# Nanobody mutations at the surface of a bacterial PilT domain protein

The target was a bacterial PilT protein domain protein, and the binder was a nanobody. All structures and binding outcomes below were predicted in silico, not measured.

Target sequence: MSVEAFFDTNVLVYCFEPREPAKQKRALEMIDRALREGTGIVSTQVVQEFLNLATRKFAHAFTGNDLRAFLDSVLAPLCQVFPDANLFRSALEVKDETGYSFYDSLIVAGALRAGCVRLYSEDLQDGRTIRGLRIENPFLV

Starting nanobody: EVQLVESGGGLVQAGESLRLSCAASGSISRILQMGWYRQPPGKQREGVAAILKYGGWLYAESVKGRFAISKANAKNTVYLQMNSLRPEDTAVYYCKVLEEDTDYWGQGTQVTVSS

Predicted structure:
Amino acid sequence: MSVEAFFDTNVLVYCFEPREPAKQKRALEMIDRALREGTGIVSTQVVQEFLNLATRKFAHAFTGNDLRAFLDSVLAPLCQVFPDANLFRSALEVKDETGYSFYDSLIVAGALRAGCVRLYSEDLQDGRTIRGLRIENPFLV
Amino acid sequence: EVQLVESGGGLVQAGESLRLSCAASGSISRILQMGWYRQPPGKQREGVAAILKYGGWLYAESVKGRFAISKANAKNTVYLQMNSLRPEDTAVYYCKVLEEDTDYWGQGTQVTVSS
């Protein structure tokens, strides 16, 4: 199955950022579409990073049941890339090629393994293409 | 195509409470967010509280612990319980609904808190 897009952690974070209403709206639309159409995914790394932030910085936005519900209704259905040695080897190759940090390279490696054509991220270089994967900042015009 | 009906505003004394409500009707498919913004006199509109489709409540720092947003089991109605009101909460309060890719806004309801 070809999957159109891979989401970096900050896309999920913007769903919970009312101080950036335009980015919040965009993020909610993207996640809602991915869940409805099956066209977007994340990796276990993204799930872990999000949950770490949500349990530390977003505690006021979630009740105890809401975070578990978000895991079950959003994170788990979107999570399609799981780690193994080949993924880490691919991340090291991406790091050598791009100069990105290891964790950013692991995000890219996950998107490449899943066969995604786009990686949505605010923090990586918008417009860069790595082995057919286009990095795009969805929060630009 | 989506219409918002707001109610519950008024004049109260500091320390009192008000409850705002907003009902959405019309051609509704998917509501991603429902919430409240306010515009204080002479200032820009600012976010107050919101509830998300997939869980989570968002509050402005200035209202945490005093305001509570909730949603009726009957779909498409959101409430804002405003407790311990202060004169600085005086504003026109607007309901906002994000339906699919479109923001819909209510007409606004005045809340005035006298000292």

The site was largely helical. It combined hydrophobic target residues (F16, L28, I31, L35, F70, V74 and the loop residue P18) with charged ones (K25, E29, D32, R36, D66). Numbering was sequential along each chain, with no antibody scheme. All mutations were in the binder, and each mutant was compared with the baseline, the best design up to that point.

## L52R+D101E

L52 in CDR2 packed against target F16, and D101 in CDR3 made a backbone hydrogen bond to target K25. Carrying L52R+D101E, the predicted complex appeared less stable than the baseline. No reliable pose emerged. Arginine may have suited the hydrophobic contact poorly, but the mutations were not separated.

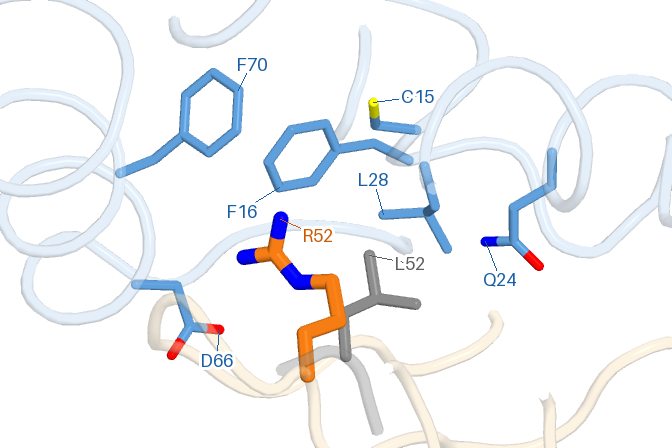
L52R near target F16 and L28, with the old side chain gray, the new one orange and target residues blue. Throughout, dashed lines are the polar contacts of just the one model drawn; a bond that most other predictions lack is treated as absent in the text.

## Y54A

Y54 in CDR2 hydrogen-bonded to target D32 and lay against D32, L35 and V74. The model suggested that Y54A lowered affinity. The mutant could not be placed with confidence, probably because a methyl group could not cover the surface the ring had occupied.

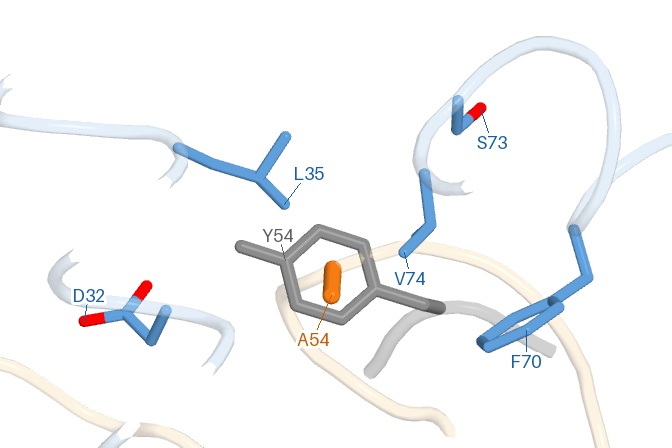
Y54A with target D32, L35, F70 and V74.

## G55S+T102E

G55 in CDR2 grazed target F16, and T102 in CDR3 grazed target K25. In this mutant, predicted recognition of the target was poorer. The binding mode became uncertain. Position 55 may have needed glycine's small size or flexibility, although T102E could also have been responsible.

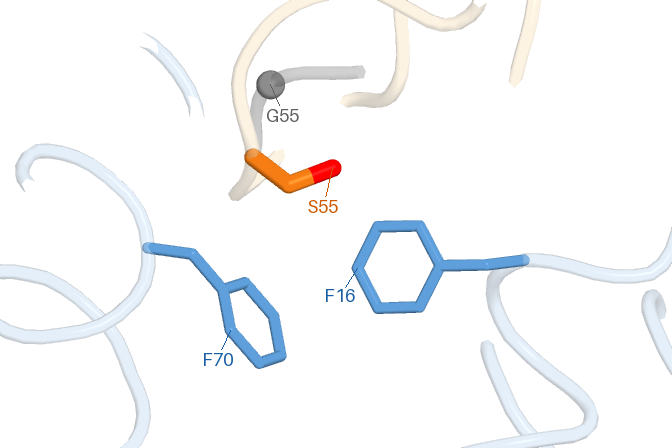
G55S with target F16 and F70.

## Y54T+D101E

This pair replaced the tyrosine beside target D32, L35 and V74 and the aspartate bonded to target K25. Predicted binding was weaker than that of the baseline. No dependable pose was found. Like alanine, threonine was probably too small for position 54, though a cost from D101E could not be excluded.

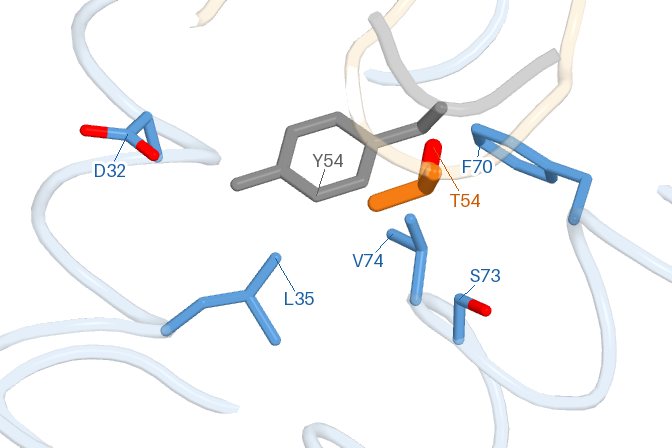
Y54T with target D32, L35, F70 and V74.

## L58G

L58 in CDR2 rested on target F16 and P18. With L58G, the modelled complex appeared less stable. It had no well-defined pose, plausibly because glycine removed the packing and loosened the backbone.

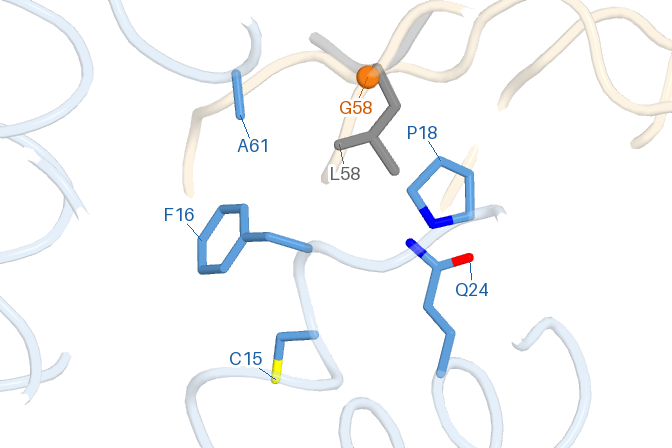
L58G with target F16 and P18.

## L52I

L52 contacted target F16. The model put affinity higher with L52I than before. Isoleucine kept that contact and also reached target L28, suggesting that its branching fitted this hydrophobic surface better. The mutant became the baseline.

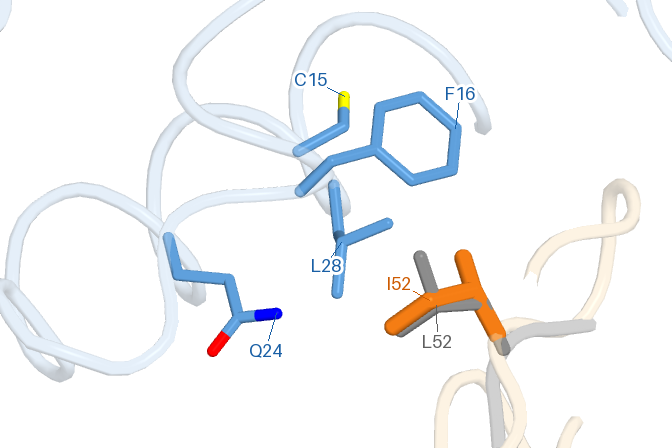
L52I with target C15, F16, Q24 and L28.

## Y54W+D101S

Y54 now touched target F70 as well as D32, L35 and V74, while D101 retained its backbone bond to target K25. Predicted recognition was better in the double mutant. W54 gave up the hydrogen bond to D32 but kept the packing and extended it to target I31. S101 preserved the backbone bond and touched target E29, while binder W57 lost contact with target D66. Broader hydrophobic coverage or removal of an acid near E29 could have explained the gain. Both mutations were carried forward.

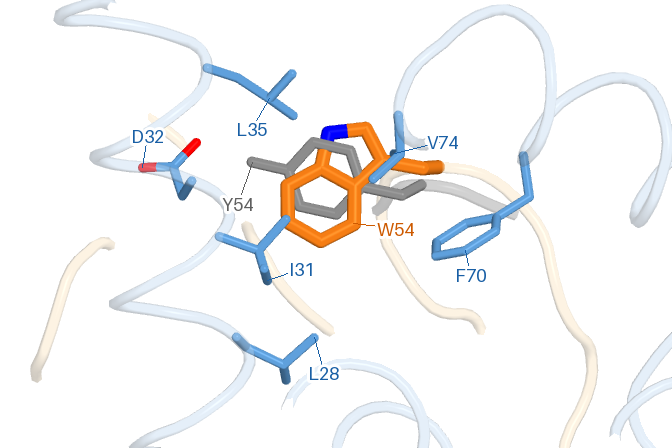
Y54W with target I31, D32, L35, F70 and V74.

## E100G

E100 in CDR3 had only marginal contact with target E29. Binding of the E100G mutant was computed to be on par with the baseline. Glycine made no persistent contact, and the glutamate had apparently contributed little. The baseline was retained.

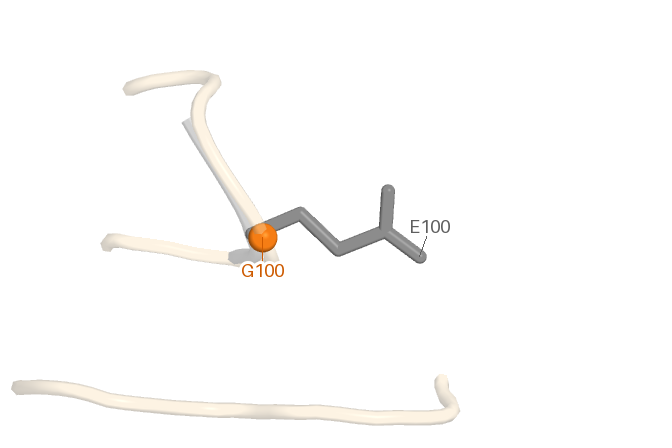
E100G, with no target residue near enough to be drawn.

## Q33K+W57T+L58S

Q33 in CDR1 brushed target Q24 and L28. W57 in CDR2 shared a backbone-to-backbone hydrogen bond with target A61 and lay against T63, while L58 covered target F16 and P18. Carrying all three mutations, the predicted complex appeared about as stable as the baseline. K33 hydrogen-bonded to Q24 and packed against Q24 and L28, and binder I52 reached target C15. However, T57 only skimmed A61, and S58 kept P18 but lost F16. Gains and losses may have cancelled, and the mutant was not adopted.

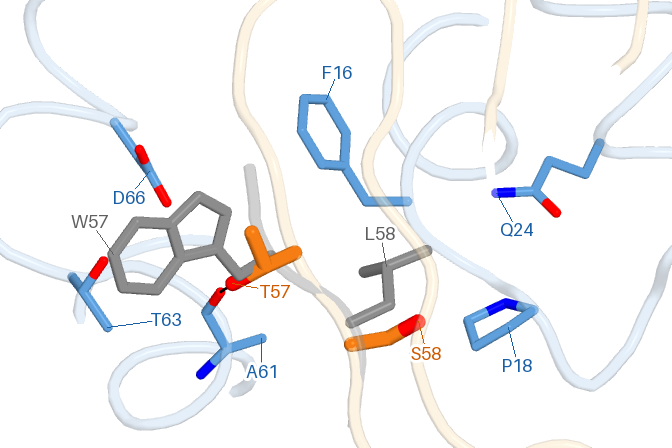
W57T and L58S with target F16, P18, A61 and T63.

## I52Q

I52 sat against target F16 and L28. The model suggested that I52Q left affinity about where it was. Glutamine traded that packing for a hydrogen bond to the backbone of target C15. Binder Q33 also bonded to target Q24, and binder W57 regained target D66. These contacts may have offset the loss. The baseline kept I52.

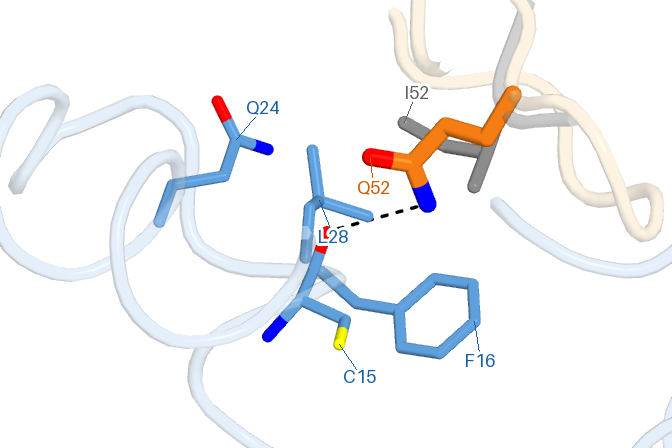
I52Q with target C15, F16, Q24 and L28.

## W57T+S101D

W57 contacted target A61 and T63, and S101 contacted target K25 and E29. Predicted recognition was intact in this mutant. Both backbone hydrogen bonds survived, while packing on T63 and E29 disappeared, so these side chains seemed to matter little. Tolerance of D101 also pointed indirectly to W54 as the source of the earlier gain. The baseline was unchanged.

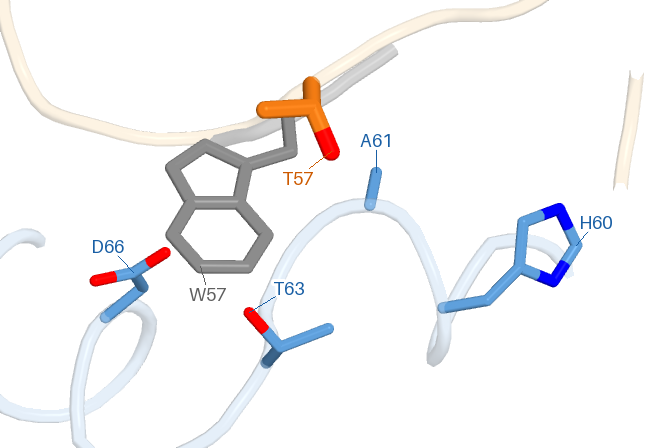
W57T with target H60, A61, T63 and D66.

## G55K

G55 lightly touched target F16, F62 and D66. The G55K mutant was predicted to bind more weakly than the baseline. Lysine packed against D66 but formed no salt bridge. Together with the G55S-containing mutant, this suggested that a side chain here crowded the interface or strained the loop.

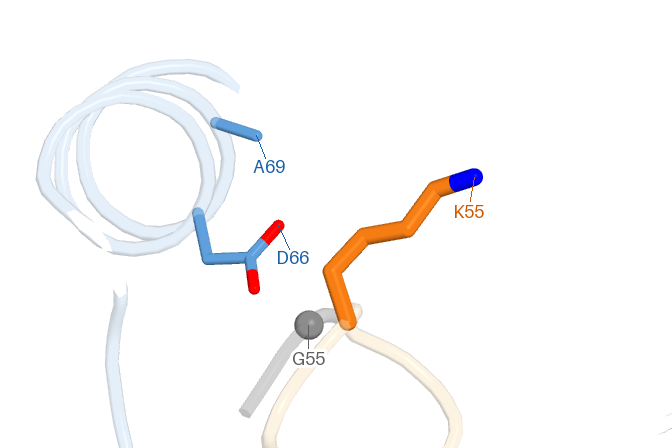
G55K with target D66 and A69.

## W54M

W54 spanned target I31, D32, L35, F70 and V74. With W54M, the modelled complex appeared less stable. Methionine retained I31 and F70 and picked up target C15 and L28, but lost D32, L35 and V74. Binder I52 also lost L28. Hydrophobicity alone was apparently insufficient without a broad ring.

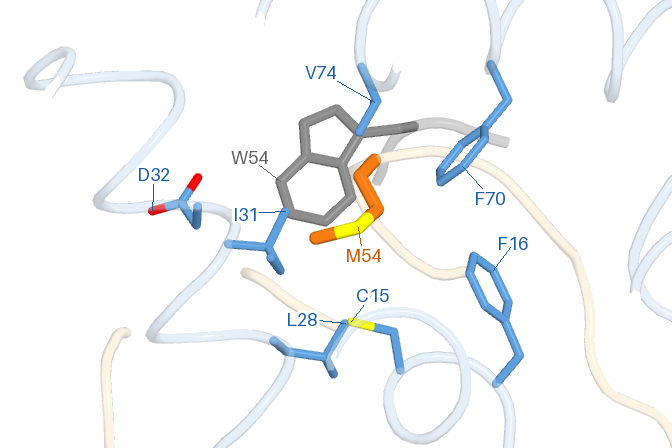
W54M with target C15, L28, I31, D32, F70 and V74.

## I28T+W57T+E100G

Binder I28 in CDR1 had no lasting target contact, W57 met target A61 and T63, and E100 grazed target E29. The model suggested that this combination raised affinity. T28 still made no stable contact, T57 kept the backbone bond to A61, and G100 remained marginal. Binder Q33 gained a hydrogen bond to target Q24. The contacts did not clearly explain the improvement, and no single mutation could be credited. All three entered the baseline.

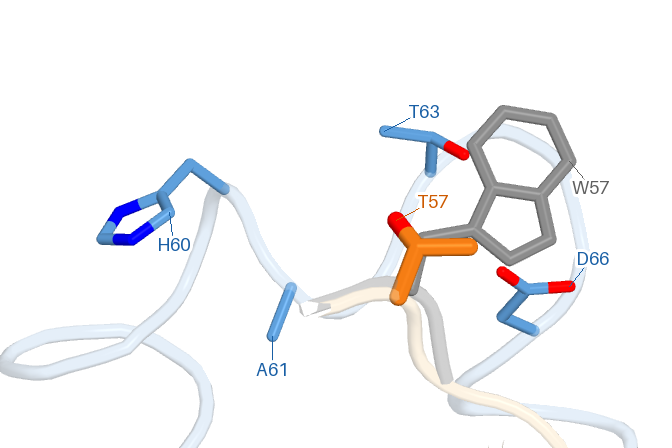
W57T with target H60, A61, T63 and D66.

## I52T

I52 packed against target F16 and L28. In the I52T mutant, predicted recognition was poorer. Threonine touched the same residues and binder W54 gained target L28, but binder Q33 lost its bond to target Q24. Threonine probably offered less nonpolar surface than isoleucine while lacking glutamine's reach to the target C15 backbone.

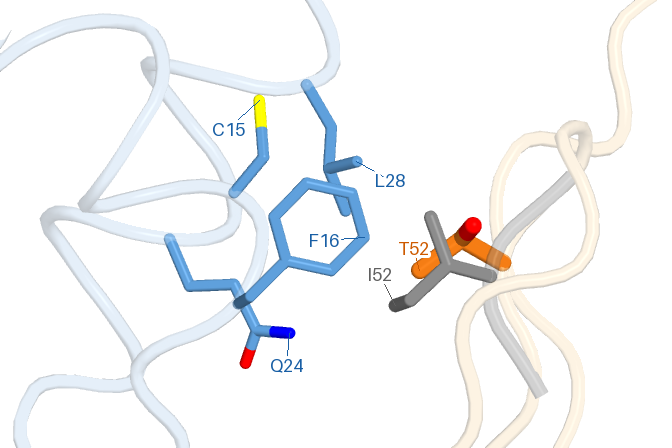
I52T with target C15, F16, Q24 and L28.

## Final design and target preferences

The best design carried I28T+L52I+Y54W+W57T+E100G+D101S. It was predicted to bind far better than the starting nanobody, with a moderately confident interface.

Final sequence: EVQLVESGGGLVQAGESLRLSCAASGSTSRILQMGWYRQPPGKQREGVAAIIKWGGTLYAESVKGRFAISKANAKNTVYLQMNSLRPEDTAVYYCKVLEGSTDYWGQGTQVTVSS

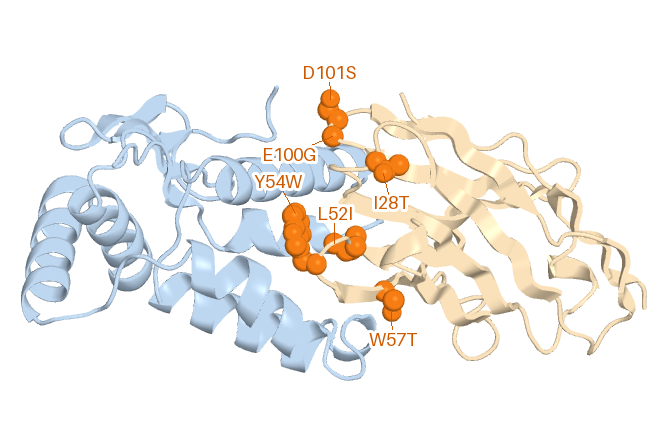
The final complex, with the target pale blue, the binder pale orange and side chains differing from the start shown as orange spheres.

The predictions favored a hydrophobic core built on CDR2. Binder position 54 preferred a large aromatic residue, with tryptophan covering target I31, L35, F70 and V74. Position 52 did well with isoleucine against target F16 and L28, although hydrogen-bonding glutamine was comparable. Binder L58 covered target F16 and P18, and binder L32 covered target L28.

Polar contacts surrounded this core. Binder R30 formed salt bridges with target E29 and D32, despite lying near the like-charged R36. Binder K53 paired with target D32, and binder D103 with target K25, but these salt bridges were not tested by mutation. Binder Q33 bonded to target Q24, while positions 57 and 101 made backbone bonds and accepted more than one side chain.

The predictions disfavored small or flexible residues at binder position 54, threonine at 52, glycine at 58 and replacement of G55. L52R, D101E and T102E appeared only in unfavorable combinations, so their individual costs remained unresolved.